User: The target is a DUF4406 domain-containing protein: MNRKPTIYVAGPMRGFENYNYPAFDRCSRVLRDQGWQVINPAELDRDAGKPTSTSYDFDPDNNYEDHEFMRNALKRDMVAICDDCTAIYMMSGWEKSKGANAELALARALGIKVFYEAPLPK
The starting antibody Fv, numbered sequentially along each chain, is: VH: QVQLVQSGAEVKKPGSSVKVSCKASGGSISSFNISWVRQAPGQGLEWMGGINPIYGKINYAQKFQGRVTITADESTSTAYMELSSLRSEDTAVYYCARYNIVRNGLQFWGQGTLVTVSS VL: DIVMTQSPDSLAVSLGERATINCKSSQSLVSSDGQNIFLAWYQQKPGQPPKLLIYWASTRASGVPDRFSGSGSGTDFTLTISSLQAEDVAVYYCQQSYSSPYTFGQGTKVEIK

Structure prediction before any mutation:
């Protein structure tokens, strides 16, 4: 199957102001300016409806709506990686993100190219 | 194609300031990770600072902290580097360069701006 | 700050012979999963801005001839020109992009013997 060069943006969301969506959006803009088609999960979240919990109160282990949002978002994102992506971009901070690590493991299993953001300065 | 065009050469007196411009084509300057690198005559490359567009943070090398200011103007697609309290040791060619966040390297360079500091 | 140290400071190599430039960093430039190396090499010819040659320690940038190769990991890196050509006379710099400030090595001048 022929795929256009498409990069998925992976990184931490939970525990950041506004789910770190602004950083995902800026990263996506930079990648698009470099000629990539970009799958941005912040855009996908907005299209599907944002969580009702704030990013600091999001608790899928103890909140039923947060649990359902998380499962649906991960399913959606994994399907996009499988169907559409030729590469994945690991934003700084990905190491402590369960979702980003799952997406990275999927990307490795699919043999798609992995790129890394330089670590953020302290 | 990305191109970075810098302002022309300058001659400055010690204690004054210089502001070098770097005009970008081929995208929004606010999405460019622009670094400033200088090179004194006969010397090596020295990273001065840069803008990280993903987090909007400007980082400076410790050597220049307090004397250098890096800014950008999206309406003109131009980045700026201002170095204050000039000394003769600041005589150098000043480059702007765009960092490629995928390749992790400075892929596109301006032509350089010679700044001469003399009494 | 990560210190980048090149050796030698200069070298003279006969046309067609191998040139080898070493670069050491004061700390590892490898991503936490071991898969990416934040090390680049630049070529600077007289009167010109630097040009990106190698990124990720060993990947040639577009248009860079096969005679240029990069190797190494961790803290020790090497740029090799397998058969020196006249147009390869330049100063070569390594640079780390692991941690700001993104420091350069002091440079290695390559000349024809």
């Amino acid at each position: 199957m022929n795929r256009k060069p498409t990069i998925y943006v992976a990184g931490p969301m939970r525990g950041f102001e506004n789910y770190n969506y602004p950083a995902f959006d800026r990263c996506s803009r930079v990648l698009r300016d470099q000629g990539w088609q970009v799958i941005n999960p912040a855009e996908l979240d907005r299209d599907a409806g944002k969580p009702t919990s704030t990013s600091y109160d999001f608790d899928p282990d103890n909140n039923y709506e947060d649990h359902e949002f998380m499962r649906n978002a991960l399913k959606r994102d994994m399907v996009a990686i499988c169907d559409d992506c030729t590469a994945i971009y690991m934003m700084s901070g990905w190491e402590k993100s369960k979702g980003a690590n799952a997406e990275l493991a999927l990307a490795r299993a699919l043999g798609i190219k992995v790129f890394y953001e330089a670590p953020l300065p302290k | 194609q990305v191109q970075l065009v810098q302002s022309g050469a300058e001659v400055k007196k010690p204690g004054s300031s210089v502001k070098v411009s770097c005009k970008a084509s081929g995208g929004s300057i606010s999405s460019f990770n622009i670094s400033w690198v200088r090179q004194a005559p006969g010397q090596g490359l020295e990273w001065m600072g840069g803008i990280n567009p993903i987090y909007g943070k400007i980082n400076y090398a410790q050597k220049f902290q307090g004397r250098v200011t890096i800014t950008a103007d999206e309406s003109t697609s131009t980045a700026y580097m201002e170095l204050s309290s000039l000394r003769s040791e600041d005589t150098a060619v000043y480059y702007c360069a765009r960092y490629n966040i995928v390749r992790n390297g400075l892929q596109f360079w301006g032509q350089g701006t010679l700044v001469t500091v003399s009494s | 700050d990560i210190v980048m140290t090149q050796s030698p400071d200069s070298l003279a190599v006969s046309l067609g012979e191998r040139a080898t430039i070493n670069c050491k960093s004061s700390q590892s430039l490898v991503s936490s999963d071991g898969q990416n190396i934040f090390l680049a090499w630049y070529q600077q010819k007289p009167g010109q801005p630097p040009k990106l040659l190698i990124y990720w320690a060993s990947t040639r940038a577009s248009g860079v001839p096969d005679r240029f190769s990069g190797s190494g990991s961790g803290t020790d890196f090497t740029l090799t020109i397998s058969s020196l050509q006249a147009e390869d006379v330049a100063v070569y710099y390594c640079q780390q992009s692991y941690s700001s400030p993104y420091t350069f090595g002091q440079g290695t001048k390559v000349e024809i013997k």

Reply: Every structure here is predicted, and every binding outcome is inferred from those structures, with nothing measured.

User: What does VL F38L do?

Reply: Predicted affinity falls sharply. VL Phe38, in CDR-L1, rests against the target loop at Glu117, Ala118 and Pro119. The mutant cannot be placed reliably, so its contacts offer no explanation.

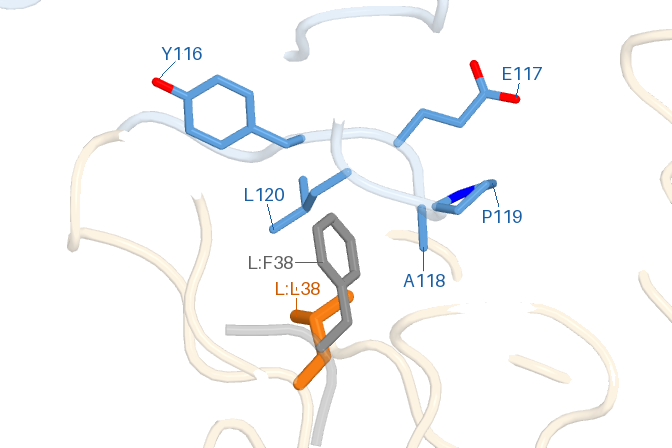
VL F38L near target Tyr116 to Leu120, with the old side chain gray, the new one orange and target residues blue. The close-ups each come from a single predicted structure, whose polar contacts are dashed; the discussion ignores those that don't recur across predictions.

User: What about VH N104G?

Reply: It is predicted to be neutral, so the starting design stays the current lead. VH Asn104, in CDR-H3, hydrogen-bonds to the backbone of target Tyr116, while glycine makes no lasting contact. That bond appears dispensable.

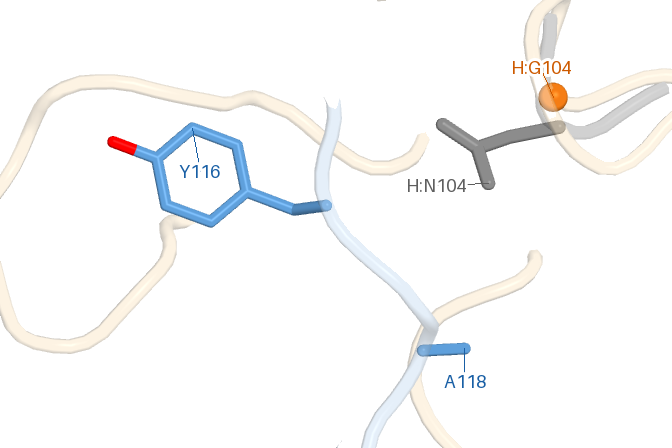
VH N104G with target Tyr116 and Ala118.

User: How does VH S31L/Y99K/N104D fare?

Reply: It gives a large predicted loss. In CDR-H1, VH Leu31 still meets target Arg29 and Val30 but lacks serine's hydrogen bond to Asp33. In CDR-H3, VH Lys99 loses tyrosine's faint contact with target Gln34 and Ala118, and VH Asp104 drops the bond to target Tyr116. New charges without partners may be costly, but no mutation is isolated.

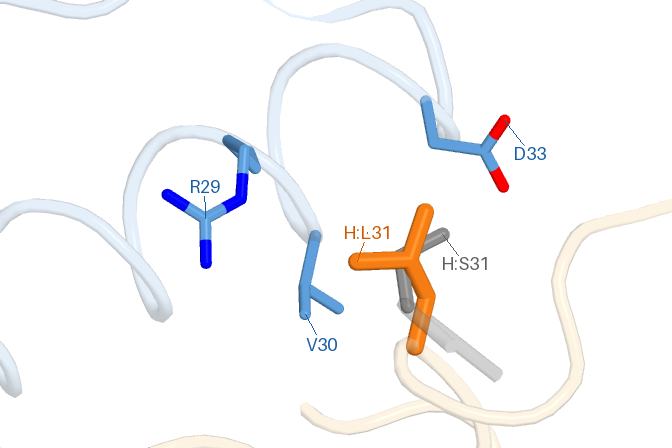
VH S31L with target Arg29, Val30 and Asp33.

User: And VL F38V?

Reply: Predicted affinity is lower. Valine loses phenylalanine's contact with target Glu117, Ala118 and Pro119, and nearby VL Asp33 leaves target Trp94. Together with the leucine mutant, this suggests that the loop needs the reach and flat face of an aromatic ring.

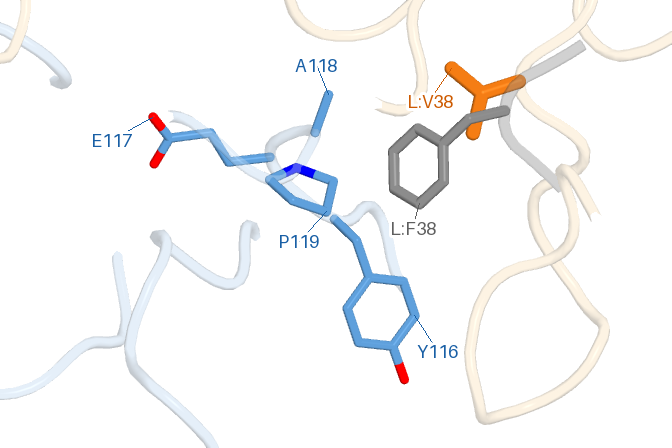
VL F38V beside target Tyr116 to Pro119.

User: What happens with VL S31T?

Reply: Predicted affinity rises, and this mutant becomes the current lead. VL Ser31, in CDR-L1, has no consistent partner, whereas threonine leans on target Tyr116. Its extra methyl group probably supplies nonpolar surface for the ring, outweighing the lost hydrogen bond from VL Ser32 to target Glu95.

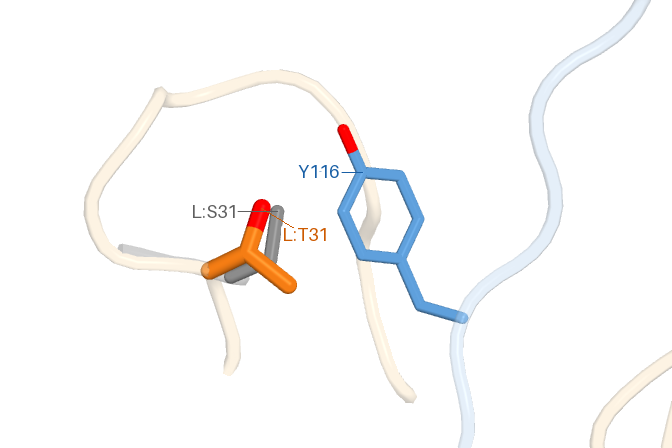
VL S31T with target Tyr116.

User: What about VH S31Y with VL Q35E/S100L?

Reply: The combination is predicted to be beneficial and is carried into the current lead. VH Tyr31 trades serine's bond to target Asp33 for contact along the helix at Arg26, Arg29 and Val30. VL Glu35 keeps glutamine's contact with target Tyr116, adds Val114 and bonds through its own backbone to Lys113. In CDR-L3, VL Leu100 meets target Pro119 where serine met Pro121. Elsewhere, VH Asn52 gains a bond to target Glu117, and VH Tyr55 shifts from that residue to target Asn20 and Ser92. No single mutation can take the credit.

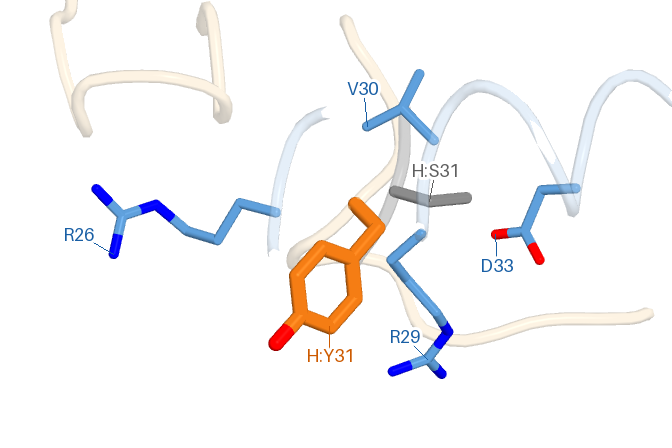
VH S31Y with target Arg26, Arg29, Val30 and Asp33.

User: How does VH P53W/Y55Q with VL Y98F compare?

Reply: It is predicted to diminish binding. In CDR-H2, VH Trp53 keeps proline's backbone bond to target Arg26 but loses Val30. VH Tyr55 lies against target Ala23, Met91 and Ser92 and bonds to Asn20 and the Ser92 backbone, whereas glutamine only grazes the surface. VL Phe98 preserves tyrosine's contacts with target Leu120, so the VH mutations are the likelier cause.

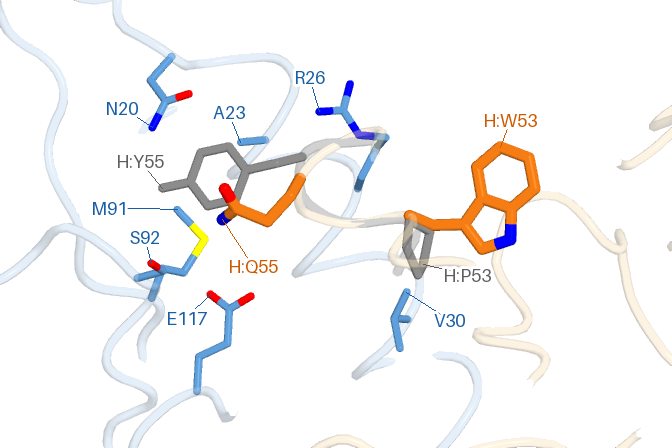
VH P53W/Y55Q with target Asn20, Ala23, Arg26, Val30, Met91 and Ser92.

User: And VH I54L with VL T31S/Y98F?

Reply: Predicted affinity is much lower. VH Leu54 retains isoleucine's contacts with target Arg26 and Cys27 and adds Val30 and Glu117. However, VL Ser31 lets go of target Tyr116, and VL Phe98 here loses the backbone pairing with target Leu120. Undoing the beneficial threonine probably contributes, though the other mutations may too.

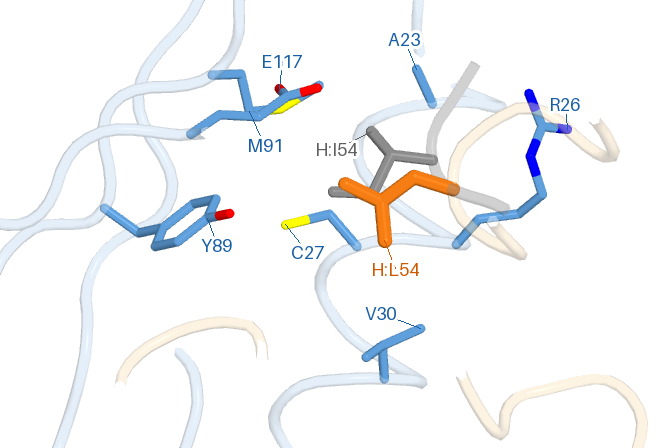
VH I54L with target Arg26, Cys27, Val30 and Glu117.

User: What does VH Y31N do?

Reply: Predicted affinity is essentially unchanged, and the current lead keeps tyrosine. Asparagine touches target Arg29 and Asp33, where tyrosine covers Arg26, Arg29 and Val30. This part of the helix seems to accept a small polar residue as readily as a ring.

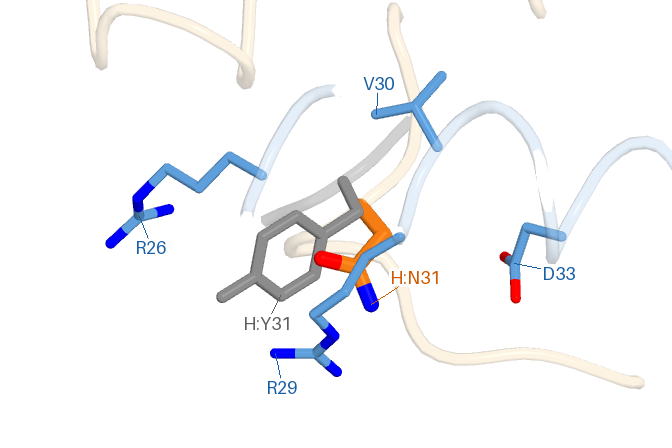
VH Y31N with target Arg26, Arg29, Val30 and Asp33.

User: What about VH I54D?

Reply: It is predicted to be strongly deleterious. Isoleucine sits against target Cys27 while its backbone bonds to Arg26, but aspartate merely brushes Ala23 and Arg26. Its neighbors VH Asn52 and VH Tyr55 also lose bonds to target Glu117 and Asn20, respectively. A carboxylate probably suits this nonpolar patch poorly, even with an arginine nearby.

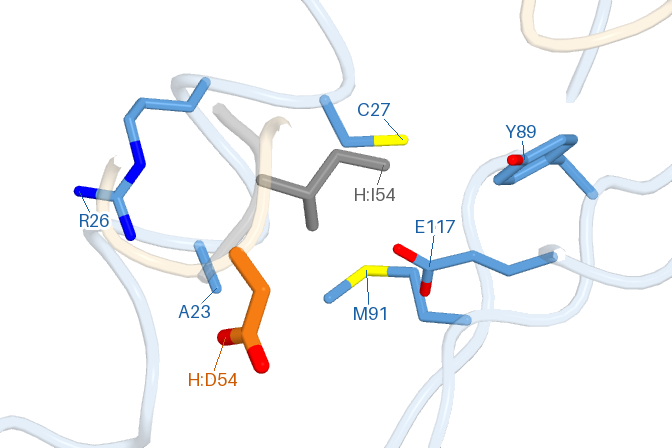
VH I54D with target Ala23, Arg26 and Cys27.

User: How does VH Y55I with VL N36Q/Y102S fare?

Reply: The result is a predicted loss. VH Ile55 gives up tyrosine's packing and hydrogen bonds, only skimming target Arg26. VL Asn36, in CDR-L1, bonds to the target backbone at Val114 and Tyr116; glutamine touches Phe115 but keeps only the Tyr116 bond. In CDR-L3, VL Ser102 loses tyrosine's contact with target Pro119. Any of these could contribute.

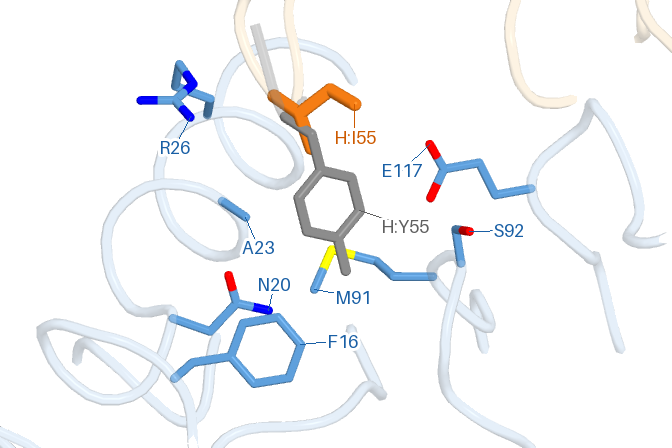
VH Y55I with target Asn20, Ala23, Arg26, Met91 and Ser92.

User: And VH P53W with VL N36V/Y98F?

Reply: Predicted affinity falls steeply. VL Val36 touches target Tyr116, but its side chain cannot replace asparagine's hydrogen bonds to the strand. VH Trp53 again loses target Val30, and VL Phe98 exchanges backbone pairing with target Leu120 for contact with Pro119. The missing bonds are a plausible cause, although the effects cannot be separated.

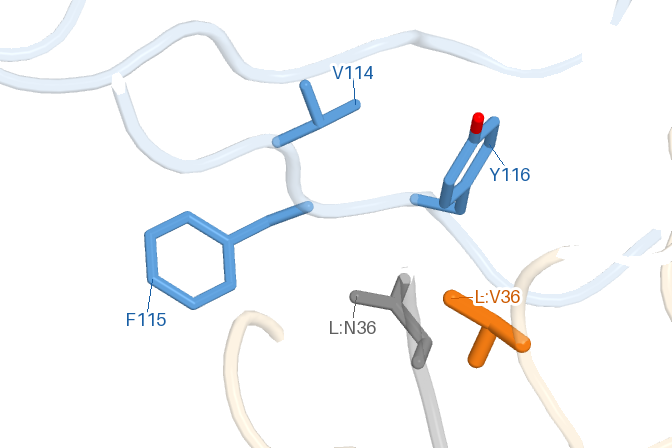
VL N36V with target Val114, Phe115 and Tyr116.

User: What does VL N36Y do alone?

Reply: It is predicted to diminish binding greatly. Tyrosine keeps the bond to the target Val114 backbone and lies against Val114 and Tyr116, but loses the Tyr116 backbone bond. Farther away, VH Tyr31 leaves target Arg26. A compact amide, able both to donate and to accept hydrogen bonds, seems to fit this strand better than a bulky ring.

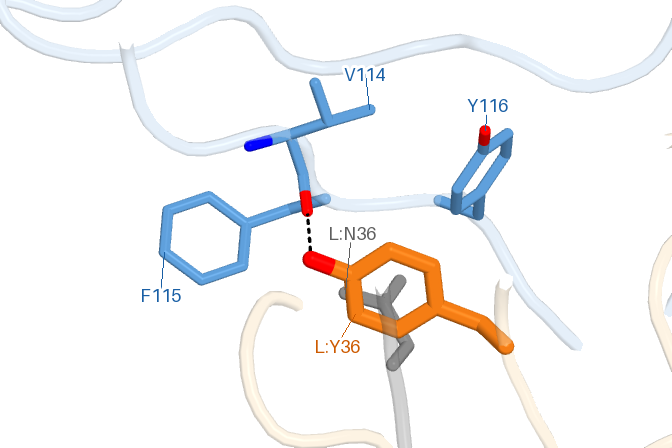
VL N36Y with target Val114, Phe115 and Tyr116.

User: What about VH R98Q?

Reply: Predicted affinity holds steady, so the current lead stands. VH Arg98, at the base of CDR-H3, only grazes target Val30, Asp33 and Gln34, and glutamine has no lasting contact. The bond from VH Asn100 to target Gln34 also disappears, apparently at little cost.

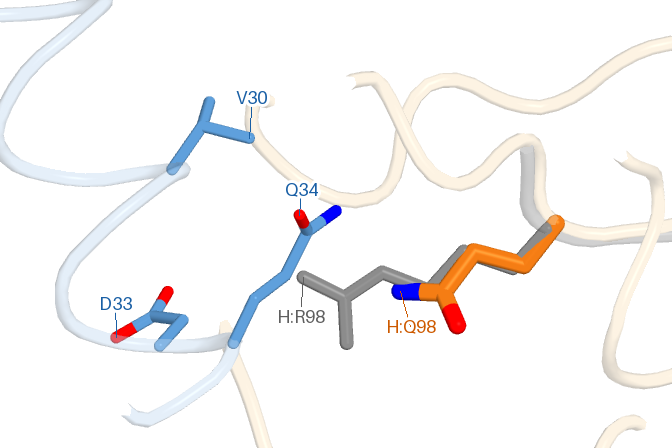
VH R98Q with target Val30, Asp33 and Gln34.

User: How does VH I54P/Y55Q/V102Q compare?

Reply: This mutant shows a large predicted loss. VH Pro54 keeps the contacts with target Arg26 and Cys27, but VH Gln55 replaces tyrosine's network with a backbone bond to Arg26. In CDR-H3, VH Val102 nestles among target Trp36, Tyr89 and Phe115; glutamine bonds to Trp36 but loses Tyr89. Removing the VH tyrosine and putting a polar group among aromatic rings may both hurt.

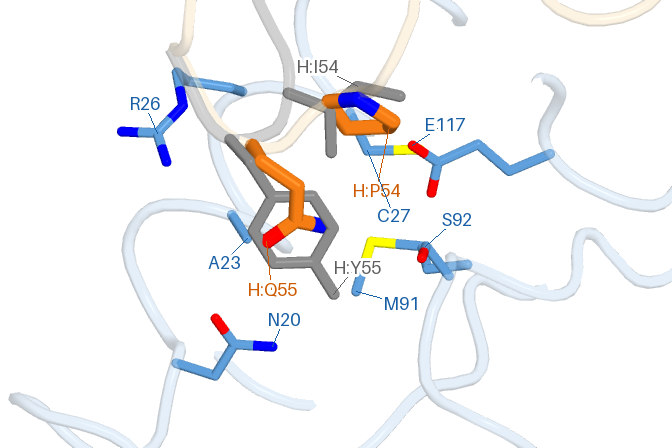
VH I54P/Y55Q with target Asn20, Ala23, Arg26, Cys27, Met91 and Ser92.

User: And VH I54W?

Reply: Predicted affinity is far lower. Tryptophan abandons target Cys27 and the backbone bond to Arg26, instead touching Ser92 and bonding to Glu117. VH Tyr55 loses its bond to target Ser92. The indole is probably too large for isoleucine's place and disturbs the loop.

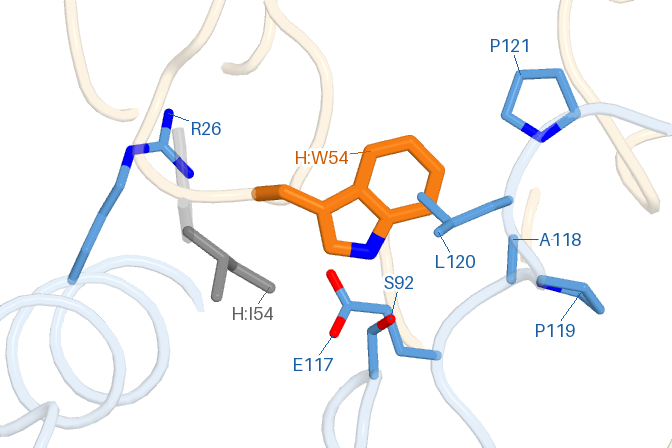
VH I54W with target Arg26, Ser92 and Glu117 to Pro121.

User: What happens with VH G56H/K57T/Y99L?

Reply: It is predicted to boost binding and becomes the current lead. In CDR-H2, VH Gly56 scarcely reaches target Arg26, whereas histidine lies against it and hydrogen-bonds to it. VH position 57 has no regular contact as either lysine or threonine, and VH Leu99 keeps a faint touch on target Gln34 while losing Ala118. VH Tyr55 swaps its bond to target Asn20 for one to Glu117. Histidine offers the clearest explanation, but it is not tested alone.

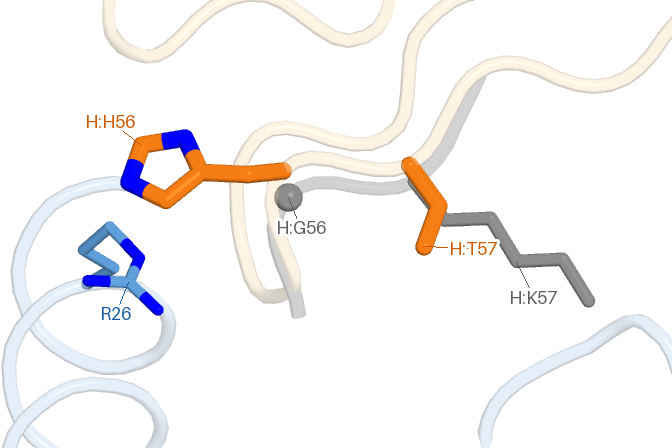
VH G56H/K57T with target Arg26.

User: Which design is best overall?

Reply: The current lead, carrying VH S31Y/G56H/K57T/Y99L and VL S31T/Q35E/S100L. Its predicted affinity is far higher than that of the starting design, and its interface is modelled with confidence.

Its sequence is: VH: QVQLVQSGAEVKKPGSSVKVSCKASGGSISYFNISWVRQAPGQGLEWMGGINPIYHTINYAQKFQGRVTITADESTSTAYMELSSLRSEDTAVYYCARLNIVRNGLQFWGQGTLVTVSS VL: DIVMTQSPDSLAVSLGERATINCKSSQSLVTSDGENIFLAWYQQKPGQPPKLLIYWASTRASGVPDRFSGSGSGTDFTLTISSLQAEDVAVYYCQQSYSLPYTFGQGTKVEIK

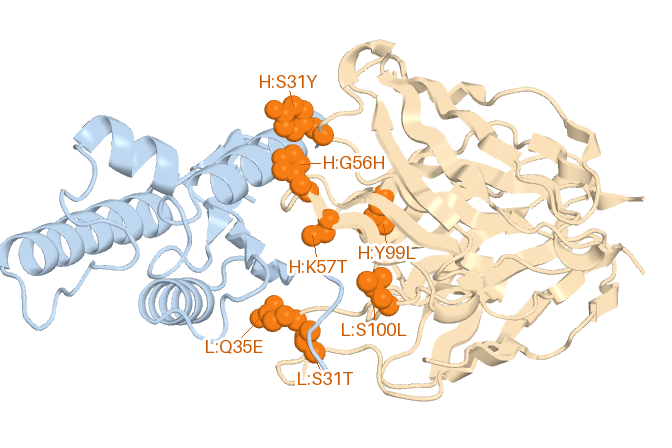
The final complex, with the target pale blue, the binder pale orange and side chains that differ from the start as orange spheres.

User: What does this target want from a binder?

Reply: Along the target's strand and loop from Val114 to Leu120, the predictions favor a compact amide, VL Asn36, to bond with the backbone, and an aromatic ring, VL Phe38, against the loop. VL Thr31 is preferred to serine beside target Tyr116. VL Asp33 forms a salt bridge with target Arg108, though no mutant tests it.

Around target Ala23, Arg26 and Cys27, they favor a medium, branched hydrophobic residue, VH Ile54. Combined mutants also point, less firmly, to VH Tyr55 for packing and hydrogen bonds near target Ser92, and to VH His56 against target Arg26. VH Ile101 and VH Val102 supply nonpolar contact around target Tyr89, although neither is varied alone. VH positions 31, 98 and 104 tolerate the single mutations tried.

The predictions argue against aspartate or tryptophan at VH 54, smaller aliphatic residues at VL 38 and a bulky ring at VL 36. They also suggest caution in replacing VH Tyr55, since every mutant that does so has lower predicted affinity.